A site lined with carboxylates poses a chemical problem: these groups are well solvated, and a binder that covers them must make up for the water it displaces. On the endoribonuclease YbeY from Bacillota, such acidic residues lie among amides and hydrophobic side chains, spread over strands, loops and a stretch of helix.

Target sequence: MTVTIENEYIPEYKEDMPALDYQKVAEDVLSGFLDATQCPYEAEVNILITGNDAIREINREQRGIDSITDVLSFPLHEYSQPAAFDELDEDSFDDFDPESGELLLGDIVLCLPRIREQAVMYGHSFLREYAFLIVHSLLHLVGYDHMSRADEERMTAMQDTIMNDLGITREGGKEKQL

Starting minibinder, 72 residues: KFFAILVLNNGKKVSLTVDPDDFNVDDPEEFLEELEEVAEELAEENGADEEDTARLYKAAHRIFLRIRRALQ

Predicted starting complex, target first:
């Protein structure tokens, strides 16, 4: 598996970028996600860490929404059902990296200041909020959503399973709706 | 438009931005080759090392795939 992190966020103060092994946490999250969804492939995800102005611009240009958000997800495959990996053709250049043979999950854009604010607001660690948003985004990349009550319950259950398997609890935080 | 942003090992920020209207998207081999040329030019212009040049090529490939999905 491969996690690629591009960090363009420039903090005003050193403390604005919390000390964390961003790469290792994201790798642990991806590994736990692939196990929980029973993905039969090694997979790759690209993560961009950015700030308020940049994510607002991305949200406006790509989604038509002129607003800051905590995360954006850009899948490469449109799954017919959540985590329907059996519909993929391993020989397809549209879904797999021809060099590595890995499944291309897509792109995640994270707004560092919003993660920091949400960790404080929800009363849990920055590490937990960072991991939570990556899990949430990965689930979106493979076709989970919360358009209906049933879909929301299914996505939340998988989210909780992955977070618990990673040993990252929400003990000190409030449930948030995404 | 479609984009990828990379921060190179030398600290420079590089933005690969593609407007599908500027390319012949109906010929996927030619389209990918053109995107790879843009990536190579960015690598040279920004002093990218061998590792970062490979990252730029991979970013071009991701943009290629995103555009193909959007045109389906």
């Amino acid at each position: 598996m491969t996690v690629t992190i591009e960090n363009e966020y420039i903090p005003e103060y050193k403390e604005d970028m919390p000390a964390l092994d961003y790469q290792k946490v994201a790798e642990d999250v991806l590994s736990g996600f692939l196990d929980a969804t029973q993905c039969p492939y090694e997979a790759e995800v690209n993560i961009l860490i950015t700030g308020n102005d940049a994510i607002r611009e991305i949200n406006r240009e790509q989604r038509g929404i002129d607003s800051i958000t905590d995360v954006l997800s850009f899948p490469l495959h449109e799954y017919s059902q959540p985590a329907a990996f059996d519909e993929l053709d391993e020989d397809s250049f549209d879904d797999f990296d021809p060099e590595s043979g890995e499944l291309l999950l897509g792109d995640i854009v994270l707004c560092l200041p919003r993660i920091r604010e949400q960790a404080v607001m929800y009363g849990h660690s920055f590490l937990r909020e960072y991991a939570f948003l990556i899990v949430h985004s990965l689930l979106h990349l493979v076709g989970y959503d919360h358009m209906s009550r049933a879909d929301e319950e299914r996505m939340t259950a998988m989210q909780d399973t992955i977070m618990n398997d990673l040993g990252i609890t929400r003990e000190g935080g409030k449930e948030k709706q995404l | 438009k479609f984009f990828a942003i990379l921060v190179l090992n030398n600290g420079k920020k590089v933005s690969l931005t593609v407007d599908p209207d500027d390319f012949n998207v109906d010929d996927p081999e030619e389209f990918l080759e053109e995107l790879e040329e843009v990536a190579e030019e960015l690598a040279e212009e920004n002093g990218a090392d061998e590792e970062d040049t490979a990252r730029l090529y991979k970013a071009a490939h991701r943009i290629f795939l995103r555009i193909r999905r959007a045109l389906q």

All structures and outcomes here were predicted by a model, and none was verified by measurement.

At the start, the binder's first strand lay against target E6 and E8, while its second helix presented basic side chains to target acids, including D94 and D107. Each variant was built from, and compared with, the best design so far, called the reference.

## Variant 1: K1E+R66A

The K1E+R66A variant's affinity for the target was estimated to be lower than that of the reference. Binder K1, in a loop, had made a backbone hydrogen bond to target Q62, while R66, on the second helix, had touched target L76 and paired with D107. The variant could not be placed reliably. Making the binder more negative probably suited this acidic site poorly, though neither mutation was tested alone.

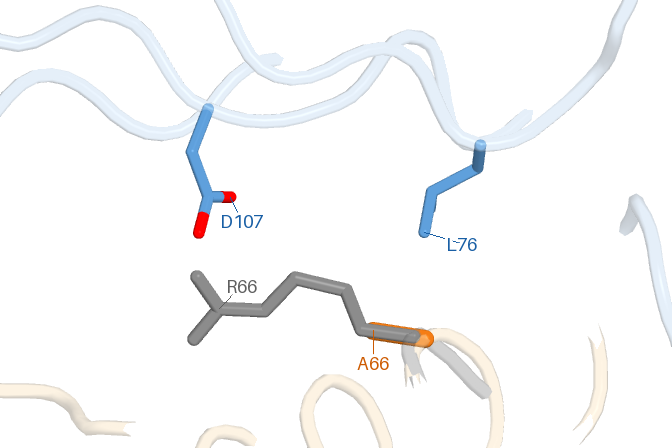
R66A overlaid on the earlier pose near target L76 and D107, with the old side chain gray, the new one orange and target residues blue. Dashes in these pictures mark polar contacts in a single prediction; the text counts only contacts that most of the models share.

## Variant 2: I5A+V7L

In mutant I5A+V7L, predicted binding was diminished. On the binder's first strand, I5 had rested against target E8 and L48, and V7 had touched E8 and made a backbone hydrogen bond to target E6. No dependable pose emerged. Both mutations removed β-branched residues, which favor strands, so backbone shape may have suffered along with packing.

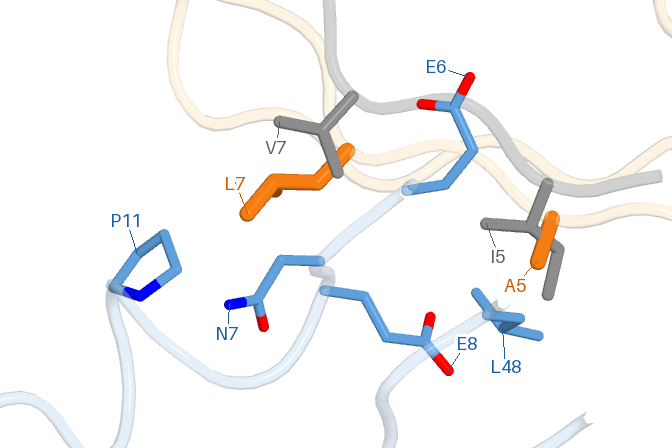
I5A+V7L beside target E6, N7, E8 and L48.

## Variant 3: R62Y

What R62Y produced was weaker predicted binding. Binder R62, on the second helix, had hydrogen-bonded to target N46 and formed a salt bridge with D107. Tyrosine can donate a hydrogen bond but carries no positive charge. Loss of the ion pair was a plausible cause, although the new pose was uncertain.

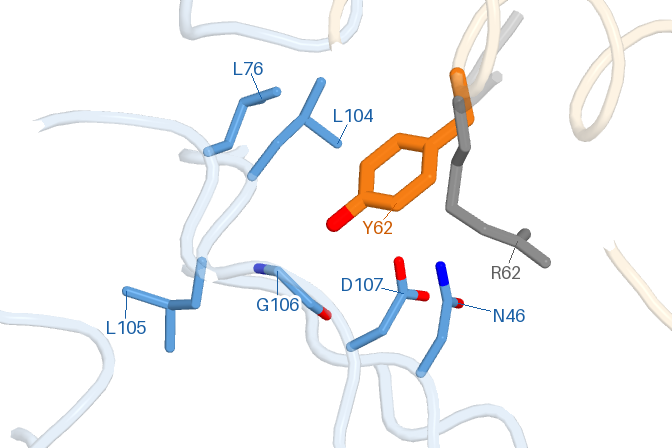
R62Y among target N46, L76, L104 and D107.

## Variant 4: R62H

The R62H variant's affinity was estimated to fall below that of the reference. Histidine is shorter than arginine and mostly neutral, so it probably could not engage target N46 and D107 in the same way. Its own contacts remained unresolved.

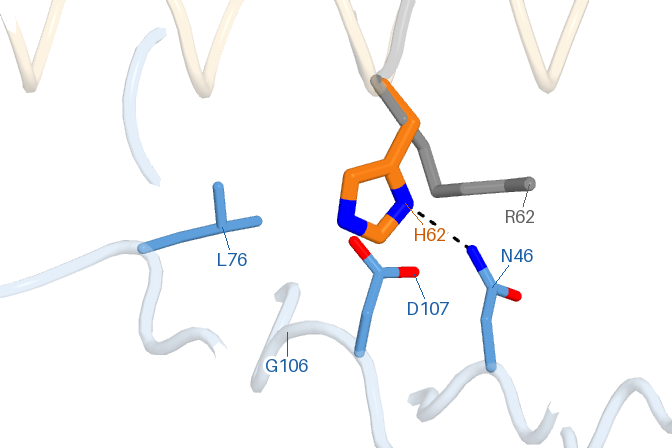
R62H near target N46, L76 and D107.

## Variant 5: R62D

For mutant R62D, modelled binding was reduced. No trustworthy pose was found, but aspartate would have put a negative charge where arginine had paired with target D107. The aromatic, short polar and acidic replacements together suggested a need for arginine's reach and charge. The starting design remained the reference.

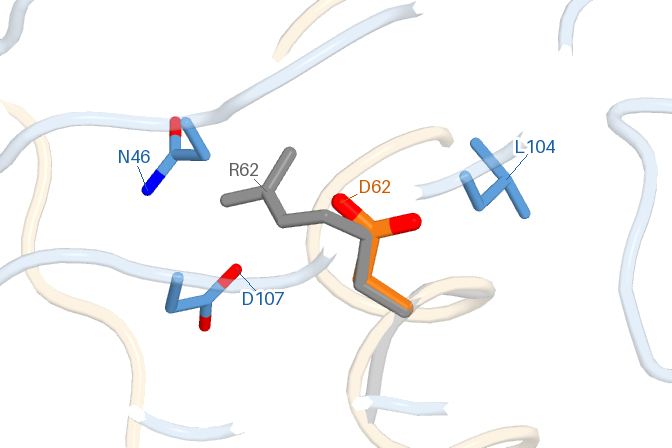
R62D overlaid on the earlier pose, with target N46, L104 and D107.

## Variant 6: R69L

What R69L produced was much tighter predicted binding. Near the end of the binder's second helix, R69 had contacted target P75 and L76 and hydrogen-bonded to the L76 backbone. Leucine gave up that bond and settled against target L76 and H77, while binder R62 gained packing against target D107. A compact nonpolar group may have covered this loop at a lower desolvation cost than a charged one. This variant became the reference.

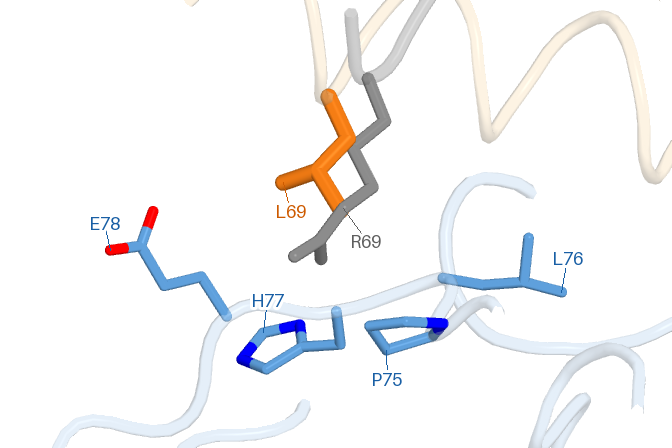
R69L beside target P75, L76, H77 and E78.

## Variant 7: K13Q

The K13Q variant's affinity was estimated to be lower than that of the new reference. Binder K13, on the second strand, had formed a salt bridge with target E8. Glutamine still touched E8 and hydrogen-bonded to it, which suggested that the charge itself mattered: a neutral amide attracts a carboxylate less strongly than an ammonium group does.

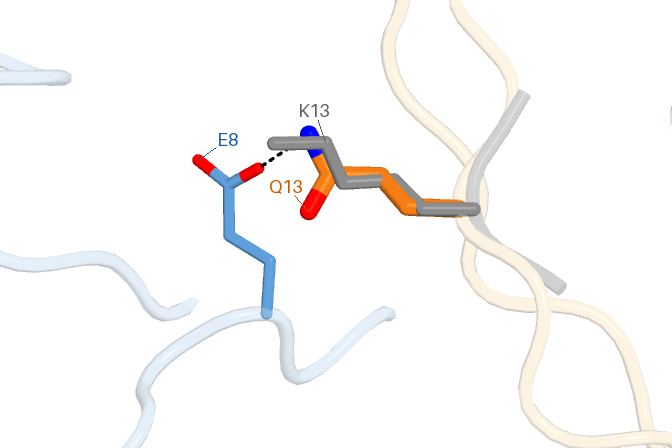
K13Q with target E8.

## Variant 8: R66Y

In mutant R66Y, predicted binding was roughly preserved. In the current reference, binder R66 hydrogen-bonded to target Q62 and lay against F74 and L76. Tyrosine kept that packing, added contact with target D107, and hydrogen-bonded instead to D107 and the F74 backbone.

Elsewhere, binder L69 reached target E78, but binder F3 lost target Q62, and binder R62 lost its hydrogen bond to N46 and its packing against D107. Gains and losses apparently cancelled, and the mutation was not kept.

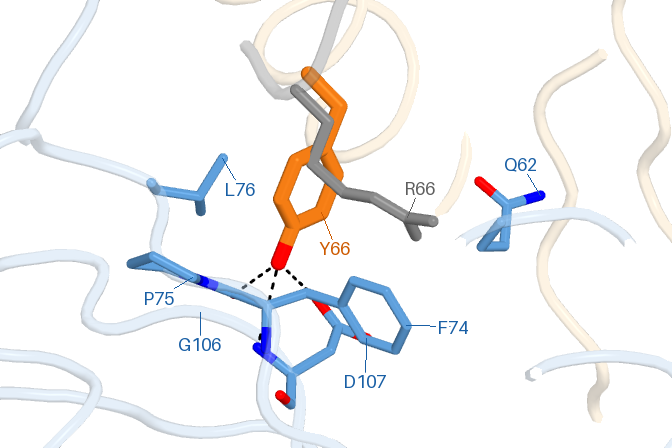
R66Y among target Q62, F74, L76 and D107.

## Variant 9: R66T

What R66T produced was far weaker predicted binding. The model gave no reliable placement. Threonine was probably too short to reach target F74 and L76, and its β-branch is unfavorable in a helix. Since neutral tyrosine had been tolerated, size seemed more important than charge here.

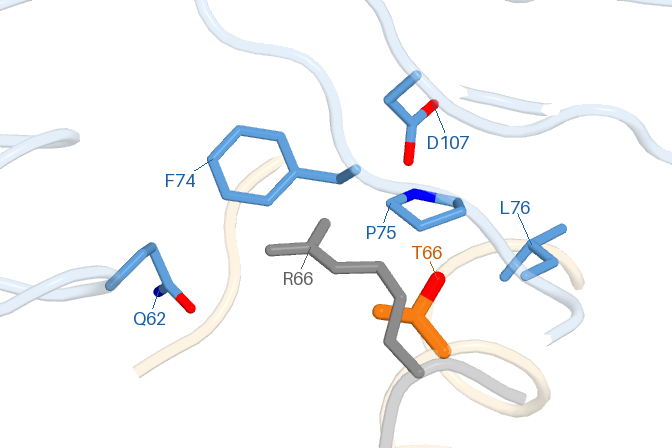
R66T near target Q62, F74, L76 and D107.

## Variant 10: K13G+L65F

The K13G+L65F variant's affinity was estimated to be far below that of the reference. Binder K13 had paired with target E8, and L65, on the second helix, had nestled against target L76 and D94. Glycine removed the charge and may have loosened the strand, while phenylalanine may have crowded the interface. The pose was uncertain, and the two effects could not be separated.

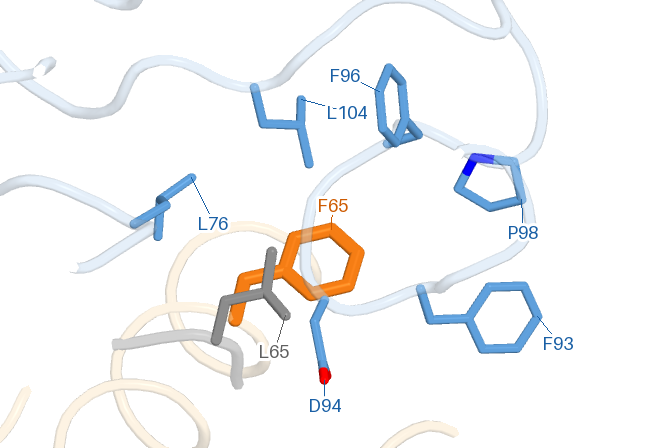
L65F among target L76, F93, D94 and L104.

## Variant 11: R68Y

For mutant R68Y, computed binding was greatly diminished. Binder R68, on the second helix, had formed a salt bridge with target D94, whereas tyrosine found no lasting partner. Binder R62 also lost its hydrogen bond to target N46. That bond had disappeared in R66Y with little net effect, so the missing ion pair was the likelier cause.

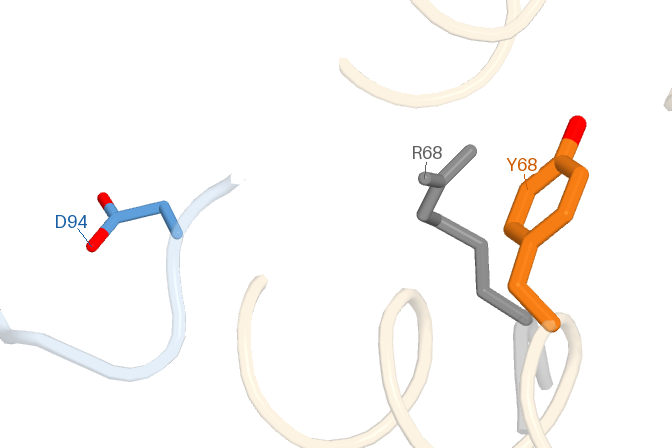
R68Y with target D94.

## Variant 12: K13M+R62S

What K13M+R62S produced was much weaker modelled binding. The mutations removed the binder charges that had paired with target E8 and D107, and no credible pose remained. The result agreed with the earlier single mutations at both positions, without showing which loss weighed more.

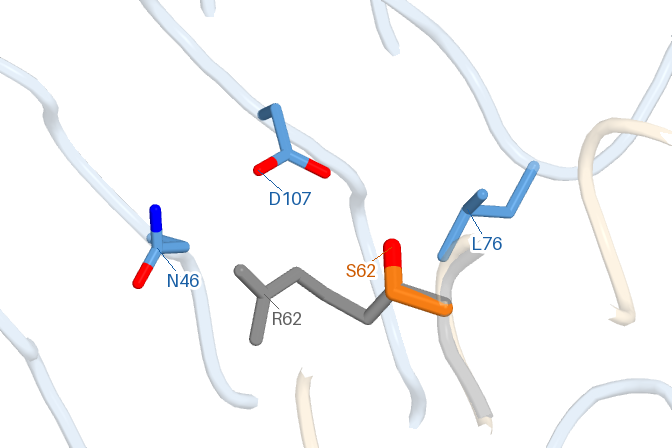
R62S overlaid on the earlier pose, with target N46, L76 and D107.

## Variant 13: Y57K+R68K

The Y57K+R68K variant's affinity was estimated to be higher than that of the reference. Binder K68 retained the salt bridge to target D94, while position 57, on the same helix, made no persistent target contact before or after. Binder H61 gained packing against target L104. That contact or the added positive charge may have helped, but neither mutation could be credited alone. Both were carried forward.

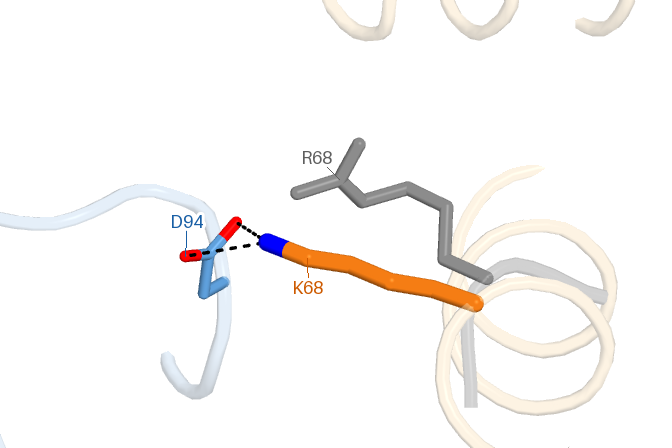
R68K with target D94.

## Variant 14: E34D

In mutant E34D, predicted binding was essentially preserved. This position on the binder's first helix had no stable contact with the target in either form. Shortening the side chain while keeping its charge presumably changed little at the interface, and the reference kept E34.

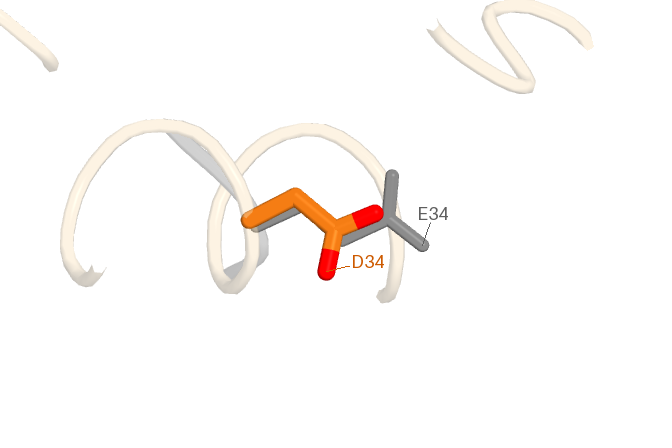
E34D, with no target residue near enough to be drawn.

## Variant 15: H61L

What H61L produced was tighter predicted binding. Binder H61, on the second helix, had hydrogen-bonded to the backbone of target F93 and touched L104. Leucine kept only the L104 contact, and binder F64 also lost its packing against target F93. The contacts therefore did not explain the gain, though leucine's easier burial and greater helix propensity may have contributed. The mutation was kept.

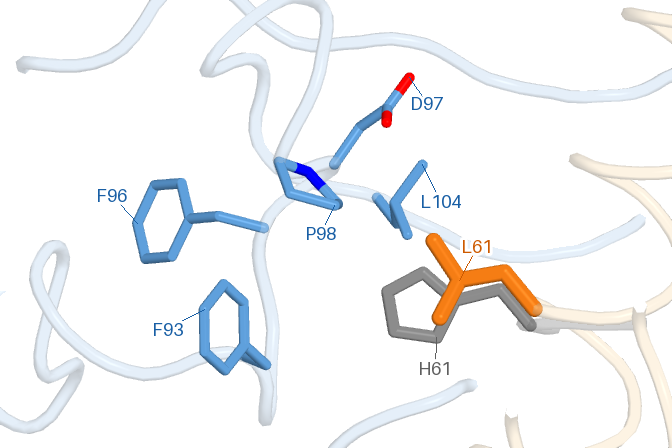
H61L among target F93, F96, P98 and L104.

## What the predictions favored

The best design carried Y57K+H61L+R68K+R69L. It was predicted to bind far better than the start, and its interface was modelled with confidence.

Final sequence: KFFAILVLNNGKKVSLTVDPDDFNVDDPEEFLEELEEVAEELAEENGADEEDTARLKKAALRIFLRIKLALQ

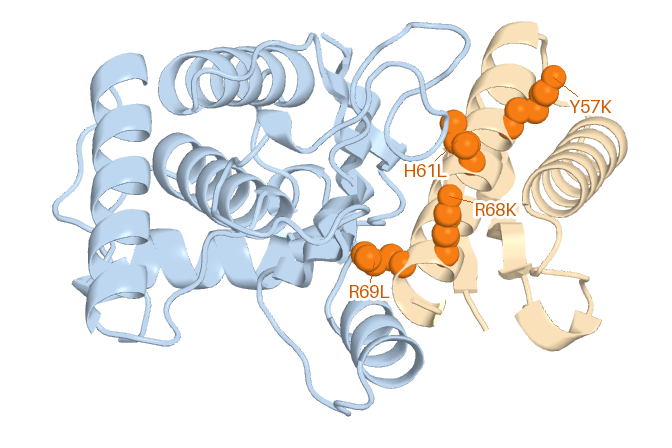
The final complex, with the target pale blue, the binder pale orange and side chains that differ from the start as orange spheres.

The predictions favored positive side chains facing the target's acids: binder K13 at target E8, R62 at D107 and nearby N46, and lysine or arginine at position 68 opposite D94. Binder R55 paired with target E6, and binder K58 with target E44 and D97, although neither was varied.

Alongside these ion pairs, the favored helix presented leucines: binder L61 to target L104, and binder L65 and L69 around target L76. Binder position 66 appeared to need a large side chain, arginine or tyrosine, to cover target F74 and L76. The first strand fared better with its β-branched I5 and V7.

The predictions argued against removing the positive charge at binder positions 13, 62 or 68, and against shrinking position 66. They did not favor keeping every polar contact, since at positions 61 and 69 leucine was preferred even at the cost of a hydrogen bond.